Mutations of an antibody Fv against a Naegleria ubiquitin-like domain

A phenylalanine on a β-strand, within reach of both antibody chains, marked the binding site on the target, a ubiquitin-like domain-containing protein from Naegleria. All structures and binding outcomes were computed predictions, and none was measured in an assay.

Target sequence: MSMYVRIKQFKTTIFLHCDPIDTVLQLKERIKQLLNISEEHQRLYAVVGDDELQNDATLEELKIANDAVLYLTRFNEESQTWENINIPQPASDYDDQNEEED

Starting Fv: VH: QVQLVQSGAEVKKPGASVKVSCRASGYTFLLYFISWVRQAPGQGLEWMGWIAAYRGYADYSQKLQGRVTMTTDTSTNTVYMELRTLQSDDTAVYYCARQPIIYDDDSDYNGLDVWGQGTTVTVSS VL: DVVMTQSPLSLPVTLGQPASISCRSSQSFDNEDDGYYFNWFQQGPGQSPRRLIYKVSNRASGVPDRFSGSGSGTDFTLKISRVEAEDVGVYYCMQDLQLPFTFGGGTKVEIK

Heavy- and light-chain residues carry the prefixes H: and L:, target residues carry none, and numbering runs sequentially along each chain. Each mutant was made from, and compared with, the template, meaning the best design up to that point.

Mutant 1. H:Ile101→Thr/H:Ile102→Val/L:Leu97→Ile altered both CDR3 loops. H:Ile101 had a main-chain hydrogen bond with Phe15, H:Ile102 lay against Ile14 and Leu34, and the L:Leu97 backbone bonded to Arg6. With these mutations, the modelled complex seemed more loosely bound. Both bonds survived, H:Thr101 met Leu34, and H:Val102 touched Ile14 and Leu35. The smaller side chains may have covered this hydrophobic patch less well.

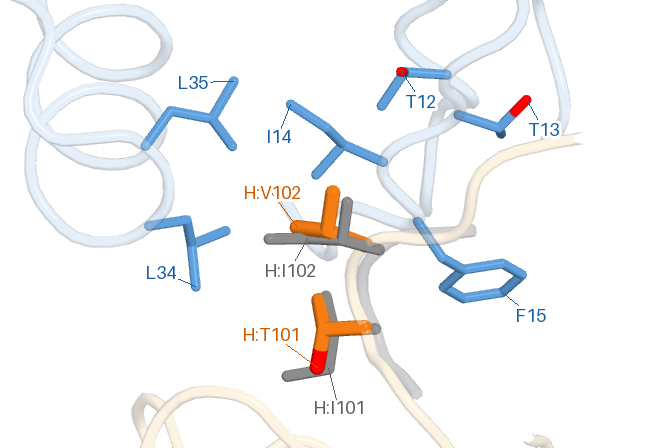
H:Ile101→Thr and H:Ile102→Val near Ile14, Phe15, Leu34 and Leu35, with old side chains gray, new ones orange and target residues blue. Here and below, any dashes link polar atoms that lie close in one sampled model; the discussion ignores those that don't recur across predictions.

Mutant 2. H:Asp105→Asn/L:Asp30→Ser removed two acids, one resting against Lys11 from CDR-H3 and one in CDR-L1 without a lasting contact. The predicted binding call improved, and this mutant became the template. H:Asn105 added a main-chain hydrogen bond with Lys11, while L:Ser30 stayed clear of the target. The extra bond may have helped, but the two mutations were not separated.

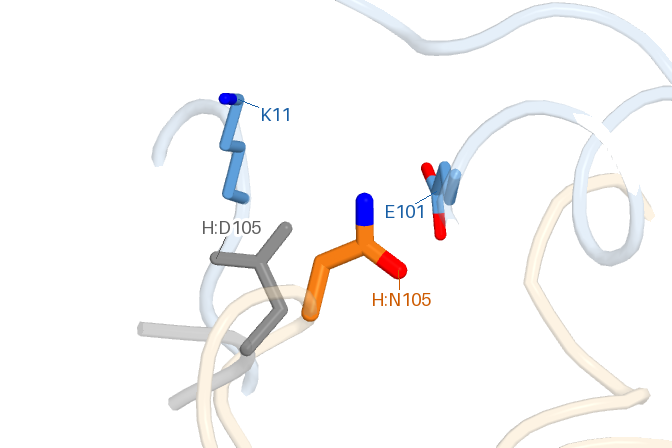
H:Asp105→Asn with Lys11 and Glu101.

Mutant 3. H:Trp50→Tyr/H:Tyr57→Ser/H:Asp106→Pro replaced the CDR-H2 rings lying on Phe15 and His17, respectively, and a CDR-H3 acid paired with Lys11. Our calculations indicated that the combination strongly disfavored complex formation. No reliable binding geometry emerged. Reduced aromatic surface, loss of the charge and a proline-constrained loop were all plausible causes.

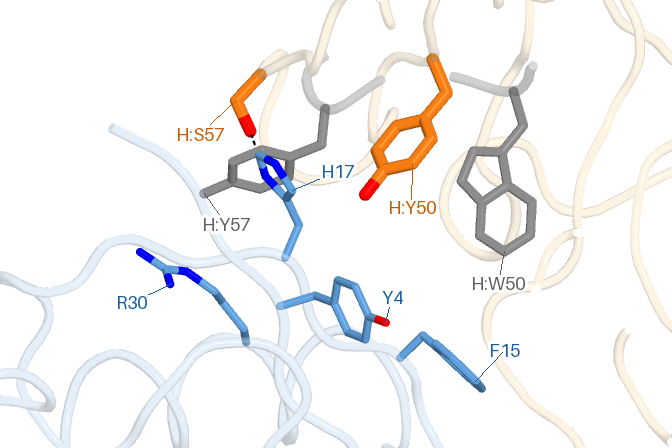
H:Trp50→Tyr and H:Tyr57→Ser with Tyr4, Phe15, His17 and Arg30.

Mutant 4. In H:Asp59→Trp/L:Asp33→Trp/L:Tyr36→Asn, the original residues had hydrogen-bonded to His17, formed a salt bridge with Lys8, and grazed Lys11 and Thr13, respectively. For this variant, predicted affinity declined sharply. The Fv moved, H:Trp59 and L:Asn36 found no partners, L:Trp33 only brushed Ile87 and Pro88, and H:Ile102 left Leu34. Bulky indoles were probably poor substitutes for short polar groups here.

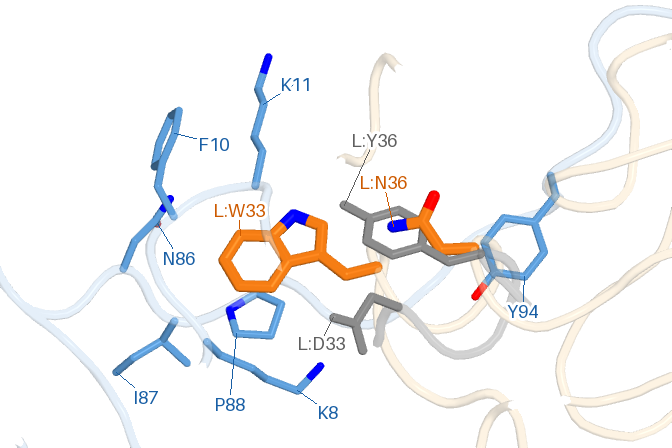
L:Asp33→Trp and L:Tyr36→Asn with Lys8, Lys11, Ile87 and Pro88.

Mutant 5. H:Tyr57→His/L:Ser30→Tyr/L:Asp33→Tyr changed the ring against His17, an unengaged serine and the partner of Lys8. The computed annotation was affinity-reducing. In a shifted complex, H:His57 still met His17, L:Tyr30 remained free, and L:Tyr33 lay against Lys8 and hydrogen-bonded to Tyr71. L:Asp34 took over the salt bridge, so the contacts offered no clear explanation.

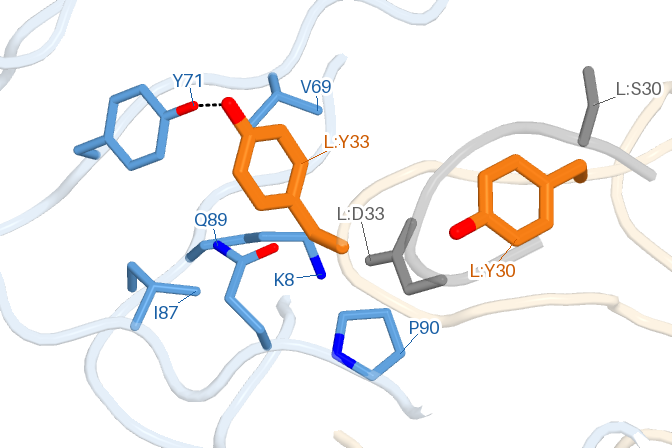
L:Ser30→Tyr and L:Asp33→Tyr near Lys8 and Tyr71, with the old binder superposed on the new pose.

Mutant 6. L:Asp34→Ser/L:Leu99→Phe exchanged a CDR-L1 acid with no persistent partner and the CDR-L3 leucine that bridged Tyr4 and Phe15. With this pair, the modelled complex seemed much more loosely bound. The Fv was displaced, L:Ser34 skimmed Arg6, and L:Phe99 retained only Tyr4. A rigid ring may have fitted the two target aromatics less well than leucine.

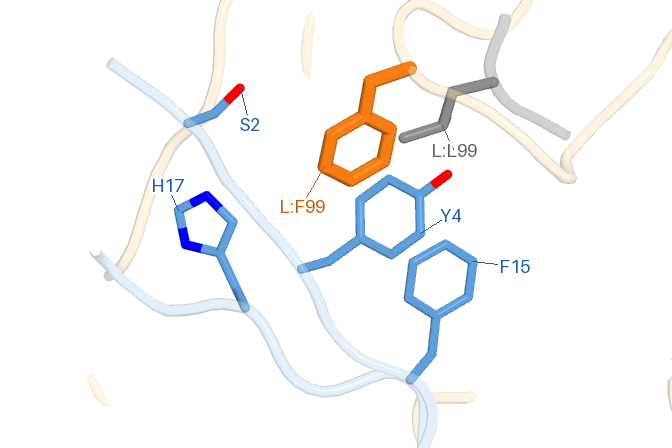
L:Leu99→Phe with Ser2, Tyr4, Phe15 and His17.

Mutant 7. L:Asp33→Asn/L:Gly35→Glu neutralized the CDR-L1 partner of Lys8 and put an acid at a nearby non-contacting position. The predicted binding call was essentially unchanged, and the template was kept. L:Asn33 merely grazed Phe10, and L:Glu35 engaged nothing. The salt bridge thus appeared dispensable in this setting, although the added glutamate may have compensated by preserving the loop's charge.

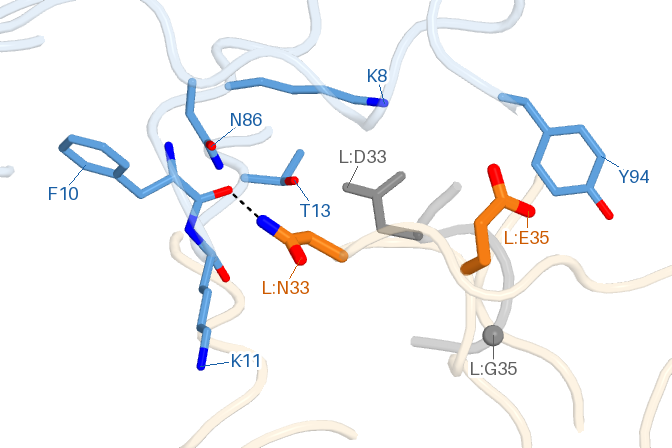
L:Asp33→Asn and L:Gly35→Glu with Lys8, Phe10 and Lys11.

Mutant 8. H:Asp59→Asn/L:Leu97→Asp changed a CDR-H2 residue that both touched and hydrogen-bonded to His17, and the leucine whose backbone bound Arg6. Our calculations indicated that the pair strongly disfavored complex formation. Both hydrogen bonds persisted, but H:Asn59 no longer nestled against His17. As the Fv moved, Lys8 passed from L:Asp33 to L:Asp34, and L:Asn31 reached Arg6. These modest differences did not explain so large a decline.

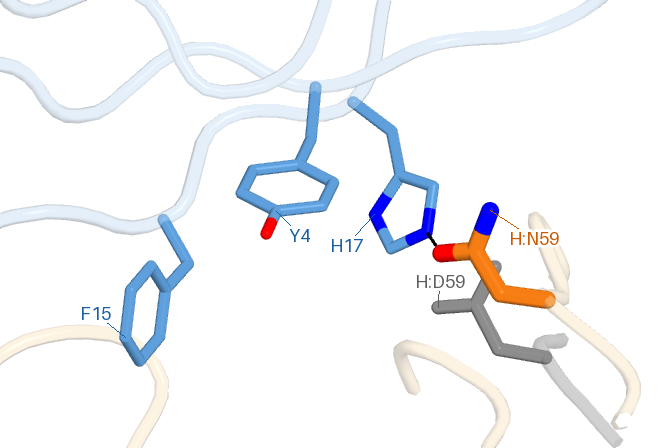
H:Asp59→Asn with Tyr4, Phe15 and His17.

Mutant 9. H:Tyr57→Leu/H:Tyr103→Asn/L:Asp33→Ser replaced the ring on His17, the CDR-H3 residue whose main chain paired with Thr13, and the acid facing Lys8. For this variant, predicted affinity fell steeply. The Fv could not be placed with confidence. Since mutant 7 had tolerated loss of the salt bridge, the missing tyrosines were the likelier cause.

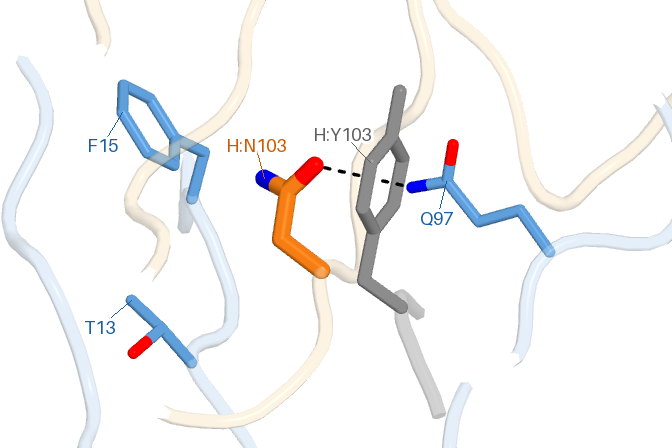
H:Tyr103→Asn with Thr13, Phe15 and Gln97.

Mutant 10. H:Tyr57→His/H:Ile101→Leu again altered the neighbor of His17, along with the isoleucine that paired with the Phe15 backbone and leaned on Leu34. The computed annotation was strongly affinity-reducing. No dependable complex was obtained. H:His57 had still allowed docking in mutant 5, which cast suspicion on H:Leu101, perhaps because leucine lacks the β-branching that favors an extended backbone.

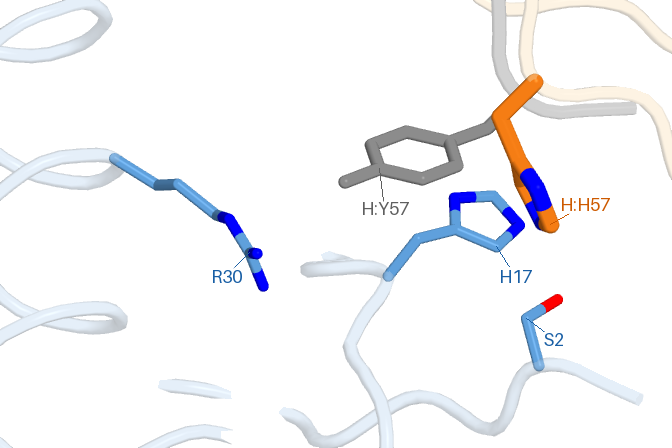
H:Tyr57→His near Ser2, His17 and Arg30, with the mutant superposed on the template's pose.

Mutant 11. H:Asp59→Leu/L:Lys55→Asn/L:Leu97→Gln altered the hydrogen-bond partner of His17, a CDR-L2 lysine without target contacts, and the residue backbone-bonded to Arg6. With these mutations, the modelled complex seemed far more loosely bound. L:Gln97 kept its bond, but H:Leu59 and L:Asn55 made no stable contacts, and the repositioned Fv lost the L:Asp33–Lys8 bridge. Leucine's inability to hydrogen-bond through its side chain probably contributed.

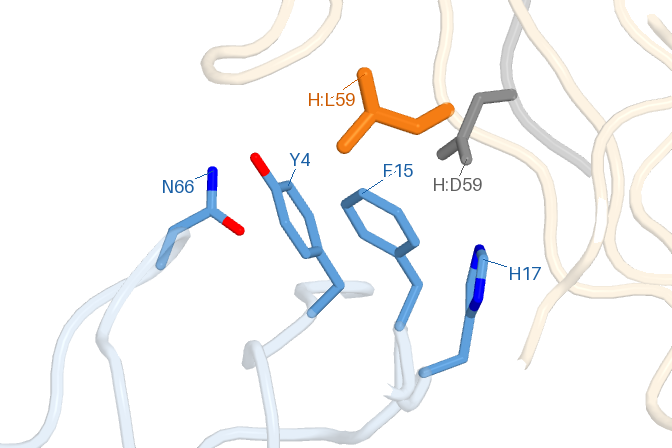
H:Asp59→Leu with Tyr4, Phe15, His17 and Asn66.

Mutant 12. In H:Leu30→Met/H:Tyr103→Phe/L:Ser57→Arg, the CDR-H1 leucine had brushed Leu34, the tyrosine had paired with the Thr13 backbone, and the CDR-L2 serine had been unengaged. The predicted binding call weakened markedly. H:Phe103 kept the pairing and lay against Thr13 and Phe15, while the other two touched nothing consistently. The light chain resettled, with L:Tyr37 reaching Arg6 and Phe15 and L:Leu99 leaving Phe15. That exchange may have been costly, though its trigger was unclear.

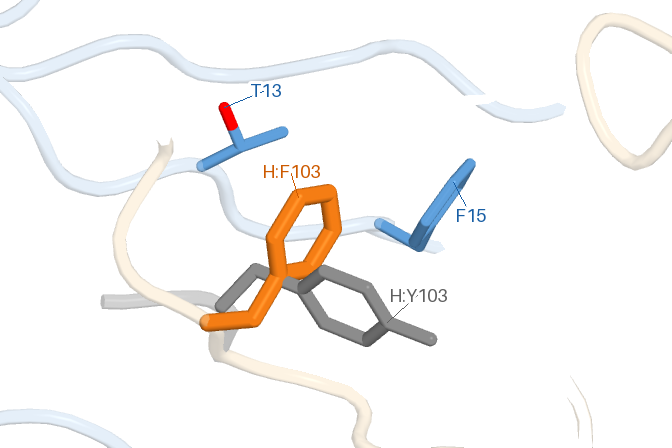
H:Tyr103→Phe with Thr13 and Phe15.

Mutant 13. H:Asp104→Tyr/L:Tyr36→Asn/L:Leu99→Ile changed a CDR-H3 acid lying on Thr12, the tyrosine grazing Lys11 and Thr13, and the leucine spanning Tyr4 and Phe15. Our calculations indicated that the combination disfavored complex formation. H:Tyr104 stayed on Thr12, but L:Asn36 was detached, L:Ile99 held only Phe15, and the H:Asp106–Lys11 bridge broke as the Fv moved. As in mutant 6, leucine's replacement reached just one ring, suggesting that shape mattered there.

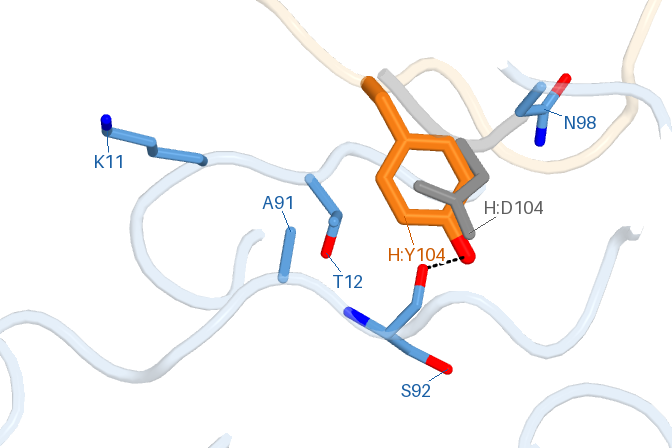
H:Asp104→Tyr with Lys11, Thr12 and Ala91.

Mutant 14. H:Asn105→Asp/L:Tyr36→Lys/L:Gln98→His reverted the asparagine bonded to the Lys11 main chain and replaced two residues in light contact, one with Lys11 and Thr13, the other with Arg6. For this variant, predicted affinity improved, and it became the template. H:Asp105 stayed against Lys11 without the bond, L:Lys36 hydrogen-bonded to the Lys11 backbone, and L:His98 skimmed Arg6. The long lysine may have helped by reaching the main chain, and asparagine at H:105 was evidently not required.

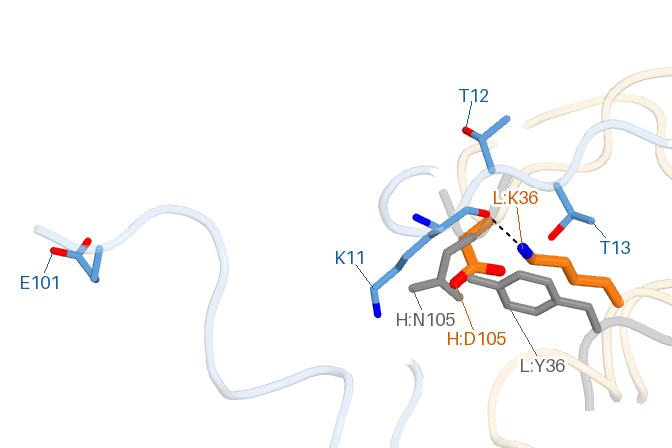
H:Asn105→Asp and L:Tyr36→Lys with Lys11, Thr12 and Thr13.

Mutant 15. H:Leu31→Ile/H:Trp50→Ile replaced the CDR-H1 contact with Leu34 and the indole on Phe15. The computed annotation was strongly affinity-reducing. The isoleucines only grazed Leu34 and Tyr4, respectively. The Fv slid, taking H:Phe33 from His17 to Tyr4 and separating H:Tyr54 from Arg30 and Gln33. Together with mutant 3, this suggested that Phe15 was best covered by a broad indole.

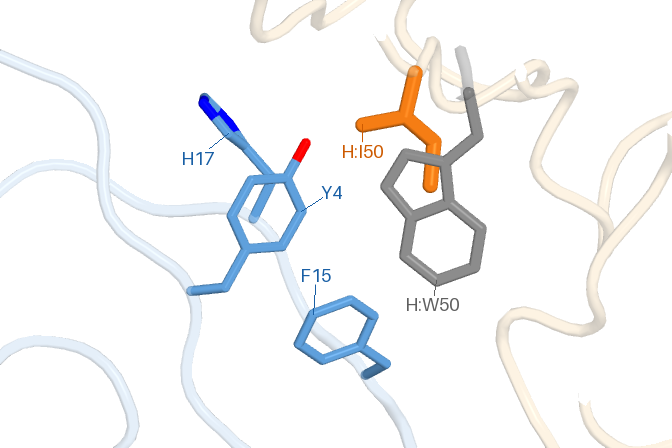
H:Trp50→Ile with Tyr4, Phe15 and His17.

Mutant 16. H:Ile102→Phe/H:Asp105→Pro/L:Leu99→Asn altered the contacts with Ile14 and Leu34, with Lys11, and with Tyr4 and Phe15, respectively. With these mutations, the modelled complex seemed much more loosely bound. No trustworthy arrangement was found. Phenylalanine may have crowded the cleft between strand and helix, proline may have distorted CDR-H3, and asparagine offered the aromatics little nonpolar surface.

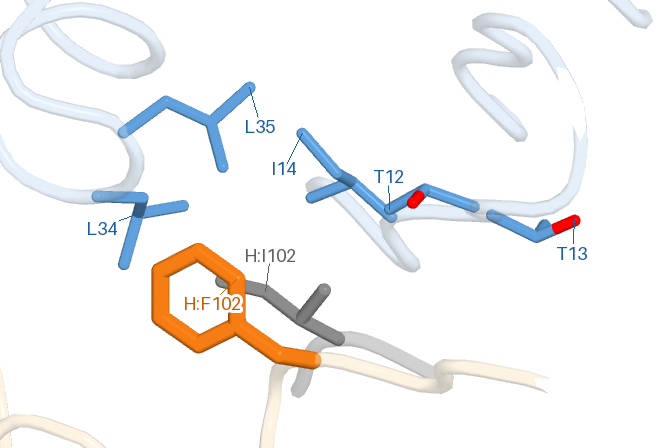
H:Ile102→Phe near Ile14, Leu34 and Leu35, with the mutant superposed on the template's pose.

Mutant 17. H:Leu31→Gly/L:Ser30→Asp/L:Lys36→Asn removed the leucine on Leu34, a serine now brushing Ala91, and the lysine bonded to the Lys11 backbone. The predicted binding call weakened greatly. None of the replacements engaged the target, and the Fv shifted, losing the H:Tyr54–Gln33 bond and the L:Leu99–Phe15 contact. Glycine probably left Leu34 less covered, and asparagine appeared too short to reach Lys11, as in mutants 4 and 13.

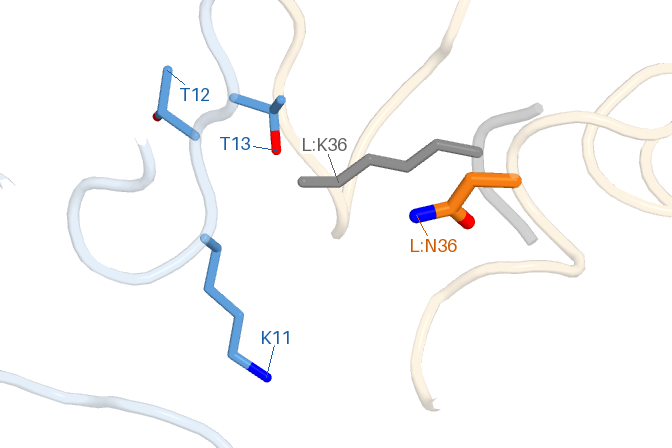
L:Lys36→Asn with Lys11, Thr12 and Thr13.

Mutant 18. H:Leu30→Lys/H:Arg55→Asp changed a leucine at the fringe of Gln33 and Leu34, and a CDR-H2 arginine close to the like-charged Arg30. Our calculations indicated that the pair favored complex formation, and it was carried forward. H:Lys30 hydrogen-bonded to the Gln33 backbone, and H:Asp55 to His17. The Fv settled differently: H:Phe33 and H:Asp59 gave up their contacts with His17, H:Phe33 and H:Trp50 engaged Tyr4, and framework H:Trp47 reached Met1. Relief of charge repulsion and the new bonds were both plausible contributors.

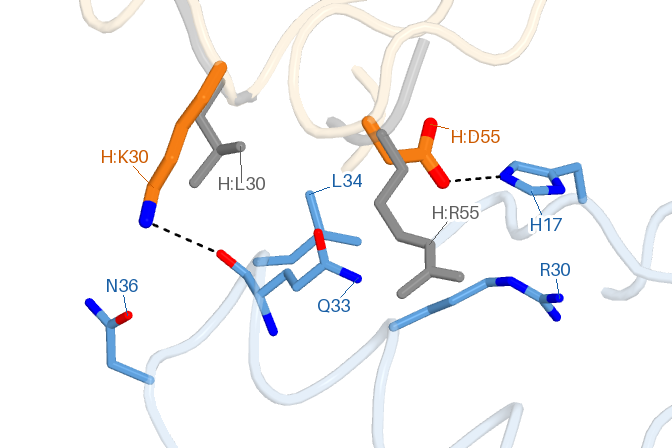
H:Leu30→Lys and H:Arg55→Asp near His17, Arg30 and Gln33, with the old binder superposed on the new pose.

Mutant 18 was the best design overall, with a confidently modelled interface and much better predicted binding than the starting Fv. Its net mutations were H:Leu30→Lys/H:Arg55→Asp/L:Asp30→Ser/L:Tyr36→Lys/L:Gln98→His.

Final Fv: VH: QVQLVQSGAEVKKPGASVKVSCRASGYTFKLYFISWVRQAPGQGLEWMGWIAAYDGYADYSQKLQGRVTMTTDTSTNTVYMELRTLQSDDTAVYYCARQPIIYDDDSDYNGLDVWGQGTTVTVSS VL: DVVMTQSPLSLPVTLGQPASISCRSSQSFSNEDDGKYFNWFQQGPGQSPRRLIYKVSNRASGVPDRFSGSGSGTDFTLKISRVEAEDVGVYYCMQDLHLPFTFGGGTKVEIK

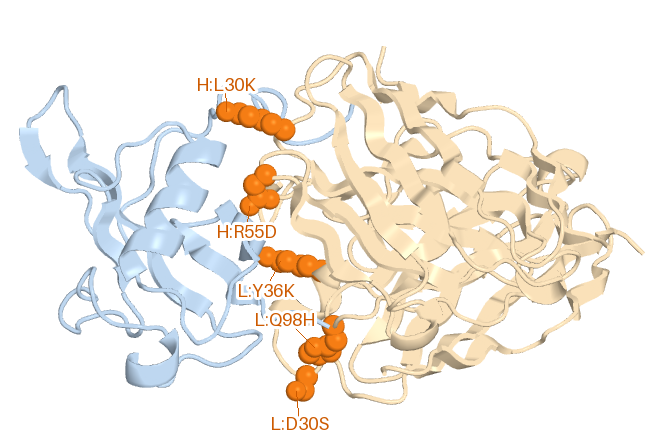
The final complex, with the target pale blue, the binder pale orange and side chains differing from the start as orange spheres.

With the caveat that no mutation was tested alone, the predictions favored a binder whose CDR-H3 main chain paired with Phe15, Thr13 and Lys11. Hydrophobic shape mattered around it: isoleucines at H:101 and H:102 and leucine at H:31 covered Ile14, Leu34 and Leu35, while H:Phe33, H:Trp50 and L:Leu99 enclosed Tyr4 and Phe15. Tyrosine was preferred at H:57 and H:103.

Around this core, the predictions favored polar partners: H:Tyr54 and H:Asp55 for His17, H:Asp59 for Ser2 and Tyr4, H:Lys30 for the Gln33 backbone, and H:Asp105 and H:Asp106 for Lys8 and Lys11. In the light chain, L:Tyr37 and the L:Leu97 backbone held Arg6 and L:His98 bound Asp67, whereas L:Asp33 seemed more replaceable and the L:Lys36 bond was absent from the final model. The predictions argued against a positive charge beside Arg30, prolines at H:105 or H:106, replacement of H:Asp59, and even conservative reshaping of the hydrophobic contacts.